Shaping a nanobody to a greasy patch ringed with acid

A surface that mixes exposed hydrocarbon with negative charge poses a chemical problem. Nonpolar side chains can cover the hydrocarbon, but carboxylates buried along with it lose their water and need new partners. The target here, a nucleoid-associated protein from a marine sediment metagenome, offered such a surface to a nanobody. Nothing was tested at the bench, so all structures and binding effects are computed predictions.

Target sequence: MNKKIVGESGAGLVKITLNYLGKAIQVEIDDLIFKETDKQLVSDLFVAALNNVFEKYDTIIKEQIAKTYGIGKNTSLPPLMPGTNGFKN

Starting nanobody: QVQLQESGGGLVQPGGSLRLSCAASGFTISDSLLRWYRQAPGEEREFVAFINRDGDYTNYADSVKGRFTISRDNGKNTLYLQMNSLKPEDTAVYFCVAVSRRARTSWGQGTQVTVSS

Here is the predicted structure of the unmutated complex.
């Protein structure tokens, strides 16, 4: 698929892109991160970007599955990715 | 409660100056990366300026280089943006952003800057 899902953290300091198969295909790191010496802050930003993109992936793909197979908008689906919210509706 | 509050916006003529302040409460900015963004009506938010935790590295959008200066005063828990030589295209709502441990990202409510004759 050529469609992409982008998650971010730190107001854009780290961005992680998945394709619609859930494969990570790009990580964008703001150059300003490389000036930061606090390794824990940098690590936290990556974790948050991963969780953000997983949340978006789960929401978007569950909505697409619901539309494709005629599942009602109020049907709940289990999470597609670890640590994400399930389909909401 | 963690909050950022901008102030210092207003109406100014082209070529004028303003100093924006962003006061933090509920956390200390000494552990935070600090940025200014701006958003004009109907546009996406645009990066303006960045200052690192130590205050010894700053970076600016090309459109504001040489005119704007970001600074921080950790003792007053406040971020600043000095804006000189203002142009009509600088008209926007200006937001401060703090990025802290655990990737906590806090946004201010915004302060309006209007540059017109």
């Amino acid at each position: 698929m050529n469609k992409k899902i982008v998650g971010e953290s730190g107001a854009g300091l780290v961005k992680i892109t998945l394709n619609y198969l859930g494969k990570a295909i790009q990580v964008e790191i703001d150059d300003l991160i490389f000036k930061e010496t606090d390794k824990q802050l940098v690590s936290d930003l990556f974790v948050a970007a991963l969780n953000n993109v997983f949340e978006k992936y789960d929401t978007i793909i569950k909505e697409q599955i619901a539309k494709t197979y005629g599942i009602g908008k109020n049907t709940s689906l289990p999470p597609l990715m670890p640590g994400t919210n399930g389909f909401k509706n | 409660q963690v909050q950022l509050q901008e102030s210092g916006g207003g109406l100014v003529q082209p070529g004028g100056s303003l100093r924006l302040s962003c006061a933090a409460s509920g956390f200390t900015i000494s552990d935070s990366l600090l940025r200014w963004y701006r958003q004009a009506p109907g546009e996406e938010r645009e990066f303006v300026a960045f200052i690192n935790r130590d205050g010894d590295y700053t970076n600016y959008a090309d459109s504001v280089k040489g005119r704007f200066t970001i600074s921080r005063d950790n003792g007053k828990n406040t971020l600043y943006l000095q804006m000189n030589s203002l142009k009509p295209e600088d008209t926007a709502v200006y937001f401060c952003v703090a990025v802290s441990r655990r990737a906590r990202t806090s946004w201010g409510q915004g302060t309006q800057v209007t540059v017109s004759s």

Numbering runs sequentially along each chain and follows no antibody scheme. On the target, the nonpolar patch comprised strand residue L13, helical L32, L41 and L45, and a loop bearing G10 and A11. Around it lay the acids D30, E36, D38 and D44. Each variant was compared with the baseline, the best design up to that point. All mutations were in the binder, and the partners named for its residues belong to the target.

Let's begin with L33->F and V97->D. L33, in CDR1, rested against target L41, while V97, in CDR3, grazed A11. The pair was predicted to hurt binding. No reliable pose emerged, but either extra bulk or a charge beside the nonpolar patch could have been responsible.

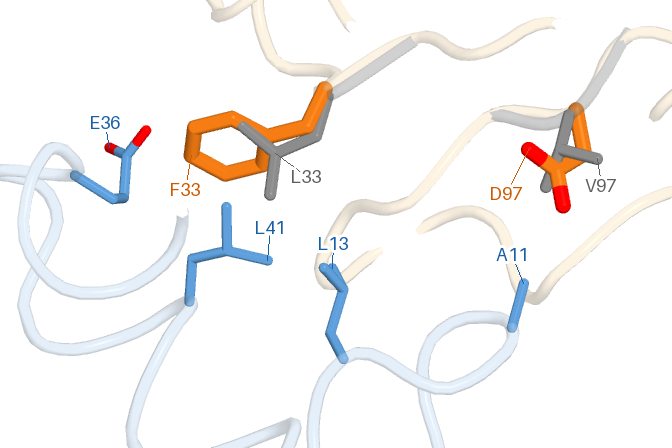
L33->F and V97->D laid onto the earlier design's pose near target A11, L13 and L41, with old side chains gray, new ones orange and target residues blue. Dashes in these pictures mark polar contacts in a single prediction; a bond that most other predictions lack is treated as absent in the text.

Next came V99->L and T105->S in CDR3. V99 lay against target G10, L13 and L45, and T105 against G10. With these introduced, predicted affinity fell, and the pose was uncertain. Both mutations removed a beta branch, which may have loosened the loop.

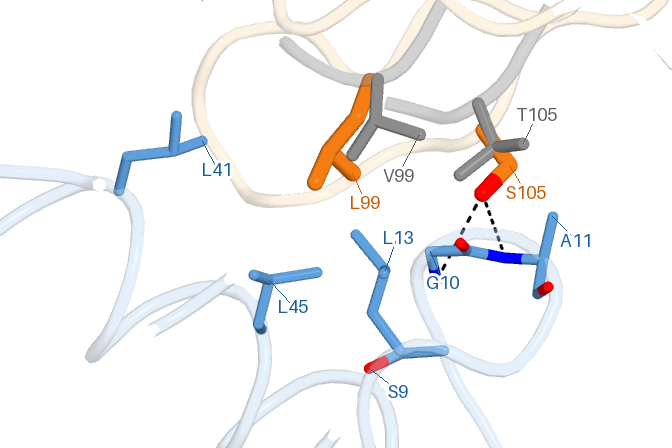
V99->L and T105->S near target G10, L13 and L45.

Another variant paired V97->D with R102->L. V97 only brushed target A11, and the backbone of R102, in CDR3, hydrogen-bonded to D44. One would expect this variant to bind more weakly than the baseline. It gave no dependable structure. Aspartate 97 was now common to both of its unfavorable pairs, making it a suspect, though it was never tried alone.

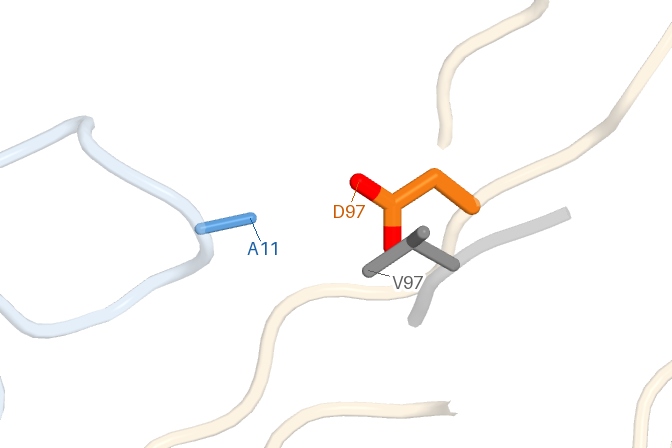
V97->D beside target A11.

L33->W and R35->Y put aromatic rings into CDR1. L33 had touched target L41, while R35 lay on L13 and formed a salt bridge with D30. When these entered the baseline, modelled binding weakened. The placement was unresolved, leaving crowding and the loss of the charge pair as possible causes.

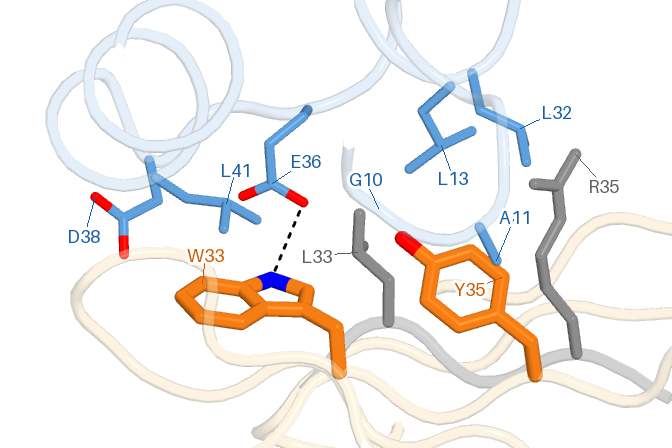
L33->W and R35->Y near target L13, L32 and L41.

L33->G and R101->F altered two neighbors of target L41. R101, in CDR3, also touched Q40 and paired with D38. Predicted affinity went down, without a trustworthy pose. Glycine offers no side chain for packing and phenylalanine cannot balance an acid, so either might have cost something.

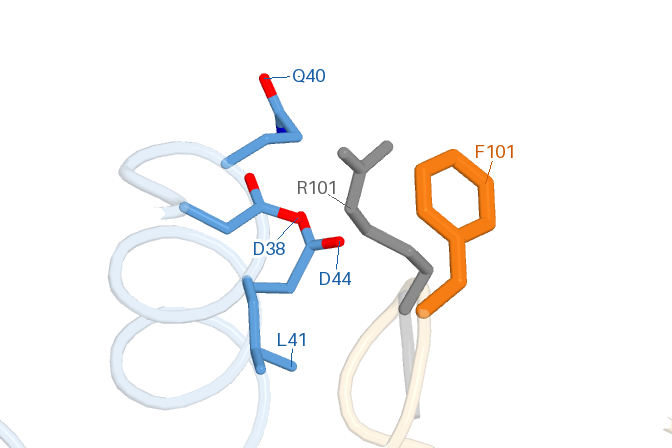
R101->F near target D38, Q40 and L41.

F50->L shrank a CDR2 contact with target L32, and R101->G removed the side chain reaching D38, Q40 and L41. Set against the baseline, predicted affinity came out about even. With no clear pose, it was impossible to tell whether the arginine was dispensable or the mutations offset each other.

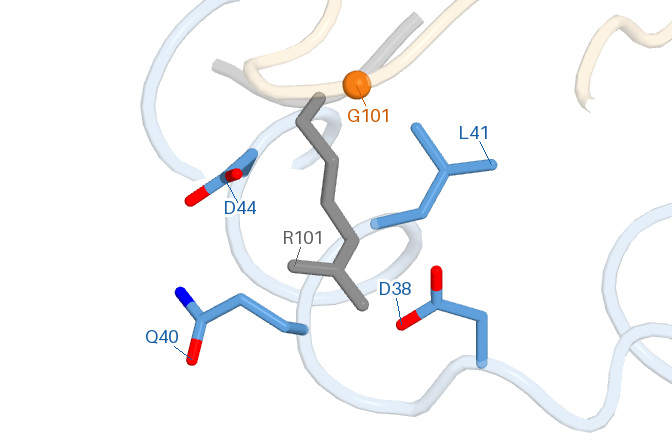
R101->G near target D38, Q40 and L41.

Consider V99->Q with A103->Y, both in CDR3. The valine covered target G10, L13 and L45, and the alanine sat against D44 and L45. The pair made little difference to predicted binding. No firm pose was available to explain how added polarity and bulk were tolerated.

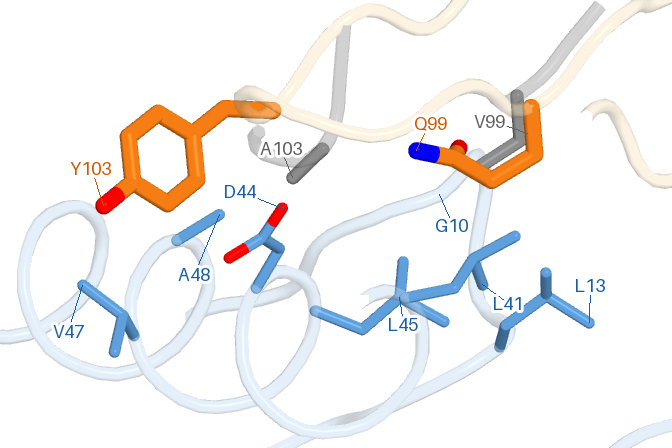
V99->Q and A103->Y near target G10, L13, D44 and L45.

D31->H changed a CDR1 residue with no steady partner, and V99->I enlarged the contact with target G10, L13 and L45. With both introduced, predicted affinity rose, and this became the baseline. I99 kept the same partners and H31 grazed L41. Binder R53 gained a hydrogen bond to T37 but lost its salt bridge with D38. Isoleucine adds carbon while keeping the beta branch, and removing an aspartate may suit an acidic target, but the credit could not be divided.

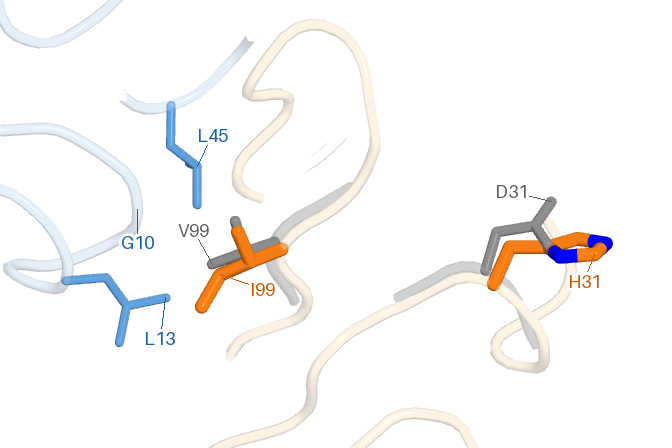
V99->I and D31->H with target G10, L13 and L45.

R35->F and I51->M followed. R35 lay on target L13 and paired with D30, whereas I51, in CDR2, had no steady contact. The variant was expected to bind more weakly than the baseline. Its pose was unreliable, although giving up the salt bridge was a plausible cost.

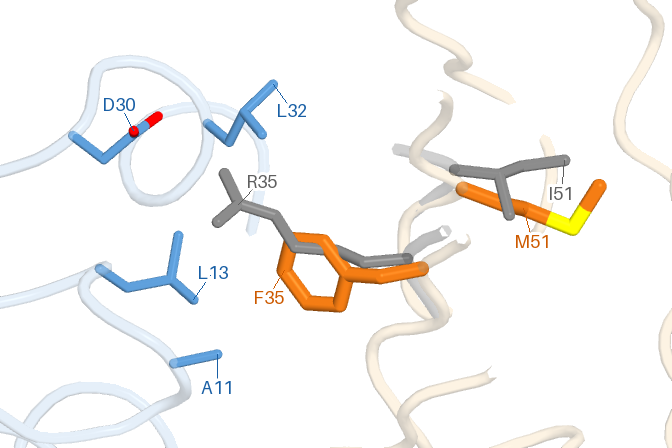
R35->F and I51->M near target L13, D30 and L32.

N59->M replaced a CDR2 residue resting on target L32, and S100->V a CDR3 residue skimming L41. When both were introduced, modelled binding was greatly weakened. No convincing pose showed why, but adding hydrocarbon near target leucines was evidently no guarantee of a gain.

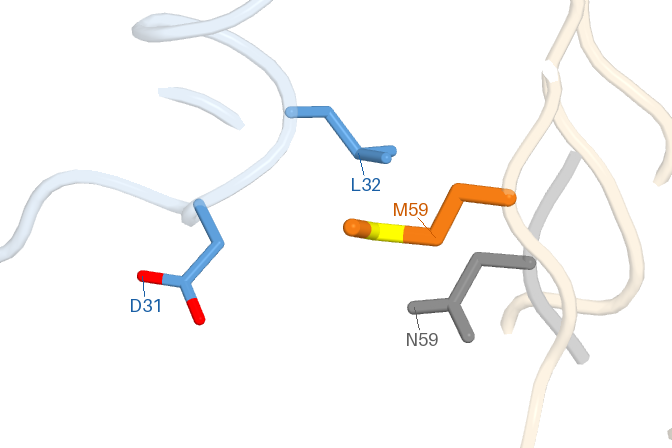
N59->M near target D31 and L32.

F50->N exchanged the ring on target L32 for a small amide, and V97->L lengthened the residue grazing A11. Predicted affinity went up, and both mutations were carried forward. N50 still met L32, and L97 still only brushed A11. Binder L33 now reached L32 and Y57 reached target D31, while framework W107 left A11. Removing the ring may have let neighboring residues settle closer, though the leucine could also have contributed.

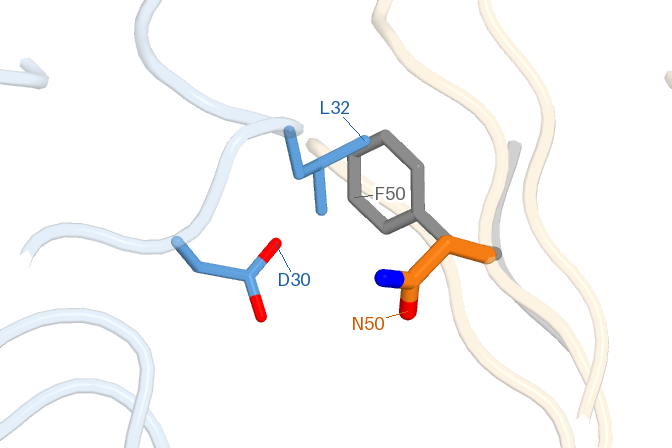
F50->N near target D30 and L32.

In the next variant, R35->A and N50->M were combined. In this baseline R35 hydrogen-bonded to the backbone of target A11, with its D30 salt bridge no longer listed among its contacts, and N50 touched L32. Predicted affinity came out behind the baseline. M50 reached both L13 and L32, but A35 had no steady partner, suggesting that the longer methionine did not make up for an emptied position 35.

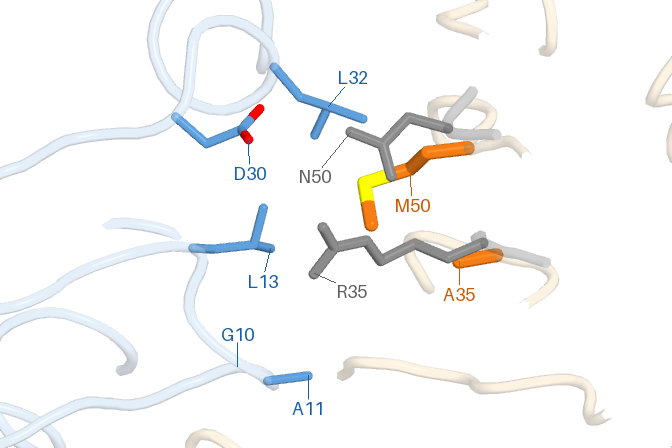
N50->M and R35->A near target A11, L13 and L32.

Now take R101->K and T105->D. R101 paired with target D38 and lay along Q40 and L41, while T105 rested on G10. These mutations were predicted to hurt binding. K101 kept D38 and L41 but lost Q40, and D105 only skimmed G10 and A11. Binder R35 gained contact with L13 and a hydrogen bond to the G10 backbone. Thinner packing or the added negative charge may have outweighed those gains.

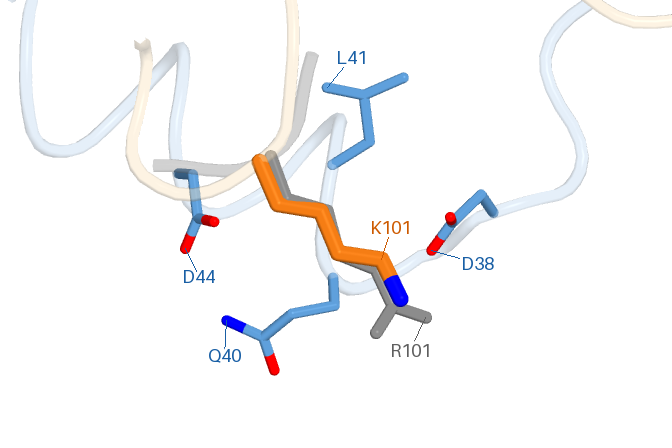
R101->K near target D38, Q40 and L41.

R35->F and I51->M were then tried on the baseline containing N50 and L97. Here R35 bonded to the backbone of target A11, and I51 grazed L32. With the pair introduced, predicted affinity rose, giving a new baseline. F35 spanned L13 and L32, while M51 still only brushed L32. Binder L33 gained contact with E36, N52 bonded to the K35 backbone, and the R53 backbone bonded to E36. Meanwhile I99 left L13 and A103 left L45.

The same mutations had thus gone opposite ways in different backgrounds. Perhaps removing F50 had made room for a ring at 35, or the arginine was cheaper to replace once it no longer paired with D30.

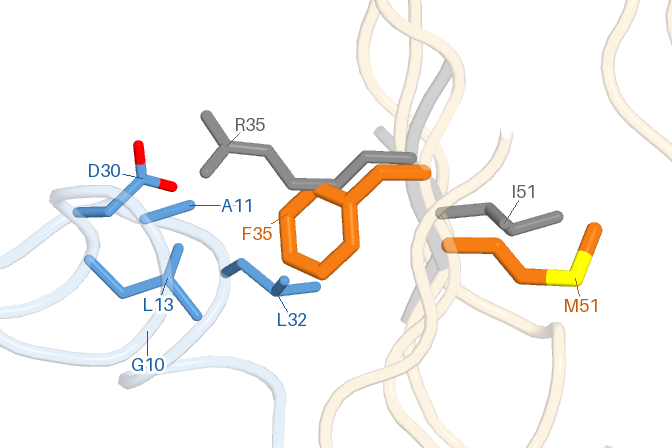
R35->F and I51->M near target A11, L13 and L32.

F35->Y added a hydroxyl to the ring on target L13 and L32, and R102->L changed the residue whose backbone bonded to D44. One would expect weaker binding than the baseline's. Yet both positions kept their contacts, I99 regained L13, and A103 regained L45. The contacts did not explain the decline, though a buried hydroxyl or a lost positive charge might.

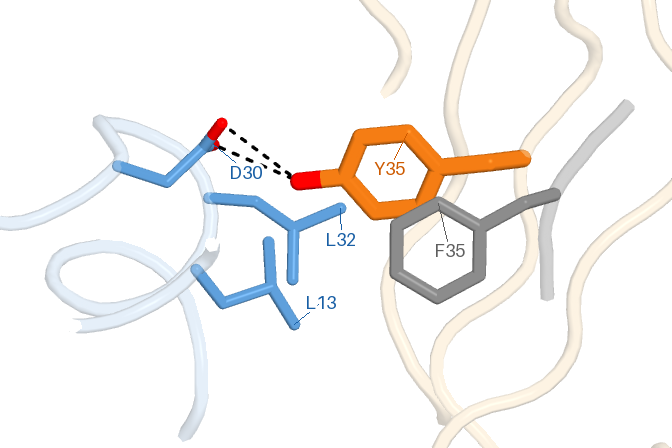
F35->Y near target L13, D30 and L32.

L33->Y and Y57->W enlarged two contacts. L33 fitted among target L32, E36 and L41, and Y57, in CDR2, lay on L32 and K35. When these were introduced, predicted binding weakened sharply and no credible pose remained. Crowding around L32 was one possible reason.

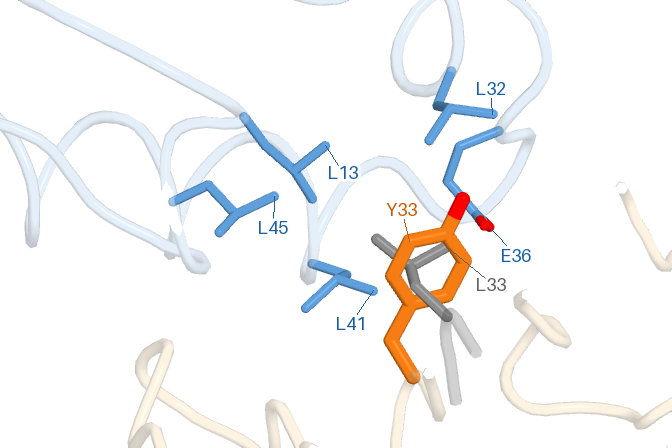
L33->Y near target L32, E36 and L41.

H31->D restored the original acid where histidine grazed target L41, and N52->F replaced the CDR2 amide bonded to the K35 backbone. Predicted affinity dropped steeply, with the pose undetermined. A phenyl ring cannot supply that hydrogen bond, and the aspartate may have been repelled by the target's acids.

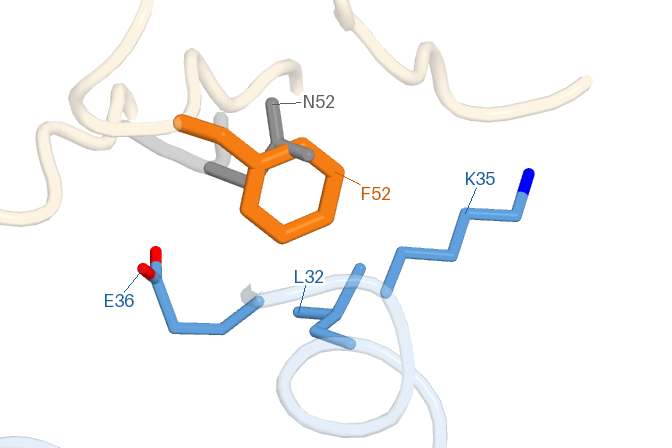
N52->F near target L32, K35 and E36.

F35->H and Y57->L changed the rings covering target L13 and L32, and L32 and K35, respectively. Against the baseline, computed affinity came out behind. H35 only grazed its leucines, and L57 kept L32 alone. Binder L33 traded E36 for target I33, N52 gained L32, and I99 regained L13, but the hydrogen bonds from N52 to K35 and from the R53 backbone to E36 disappeared. The smaller side chains may have let the binder slip along this edge.

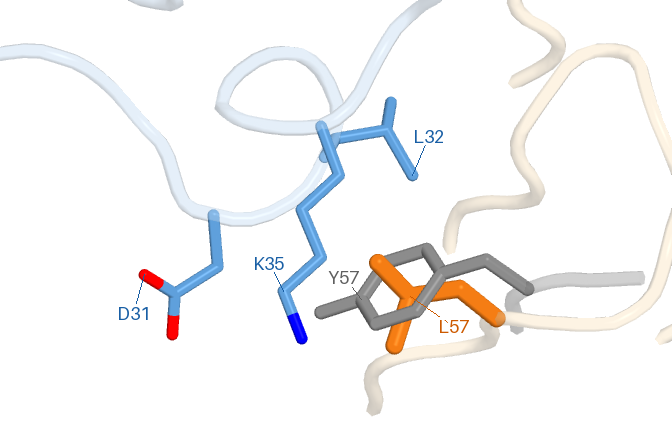
Y57->L near target D31, L32 and K35.

Let's turn to N50->W and M51->W, adjacent in CDR2. N50 touched target L32, and M51 only brushed it. The pair was predicted to hurt binding severely. No pose could be trusted, but two indoles probably demanded more space than was available.

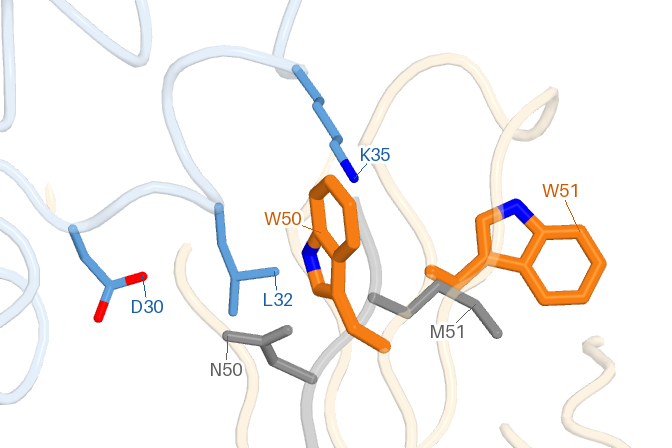
N50->W and M51->W near target D30, L32 and K35.

The best design overall carried D31->H, R35->F, F50->N, I51->M, V97->L and V99->I. It was predicted to bind far better than the starting nanobody, with moderate confidence in its interface.

Final nanobody: QVQLQESGGGLVQPGGSLRLSCAASGFTISHSLLFWYRQAPGEEREFVANMNRDGDYTNYADSVKGRFTISRDNGKNTLYLQMNSLKPEDTAVYFCLAISRRARTSWGQGTQVTVSS

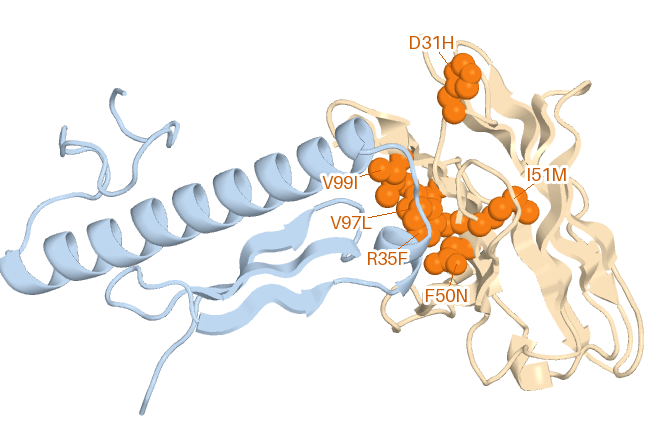
The final complex, with the target pale blue, the binder pale orange and side chains that differ from the start as orange spheres.

For this target, the predictions favor a closely fitted nonpolar center with polar partners around it. Binder position 33 suited a leucine between target L32 and L41. Position 35 suited phenylalanine across L13 and L32, in a background with small N50 and with L97. Y57 covered L32 and K35, and beta-branched I99 rested on G10.

At the rim, the favored design used arginines at binder positions 53 and 101, the first pairing with target E36 and D38 in the final model and the second with D38. Backbone hydrogen bonds completed the fit: framework Y37 and the N52 amide engaged the target's main chain at A11 and K35, while the binder's main chain at R102 engaged D44.

The predictions disfavor aromatic rings at binder positions 33 and 52, tryptophans at 50 and 51, more polar rings at 35, and aspartate at 31, 97 or 105. Because the mutations came in pairs, each of these warnings remains an inference, and a mutation rejected in one background may deserve another look once its neighbors have changed.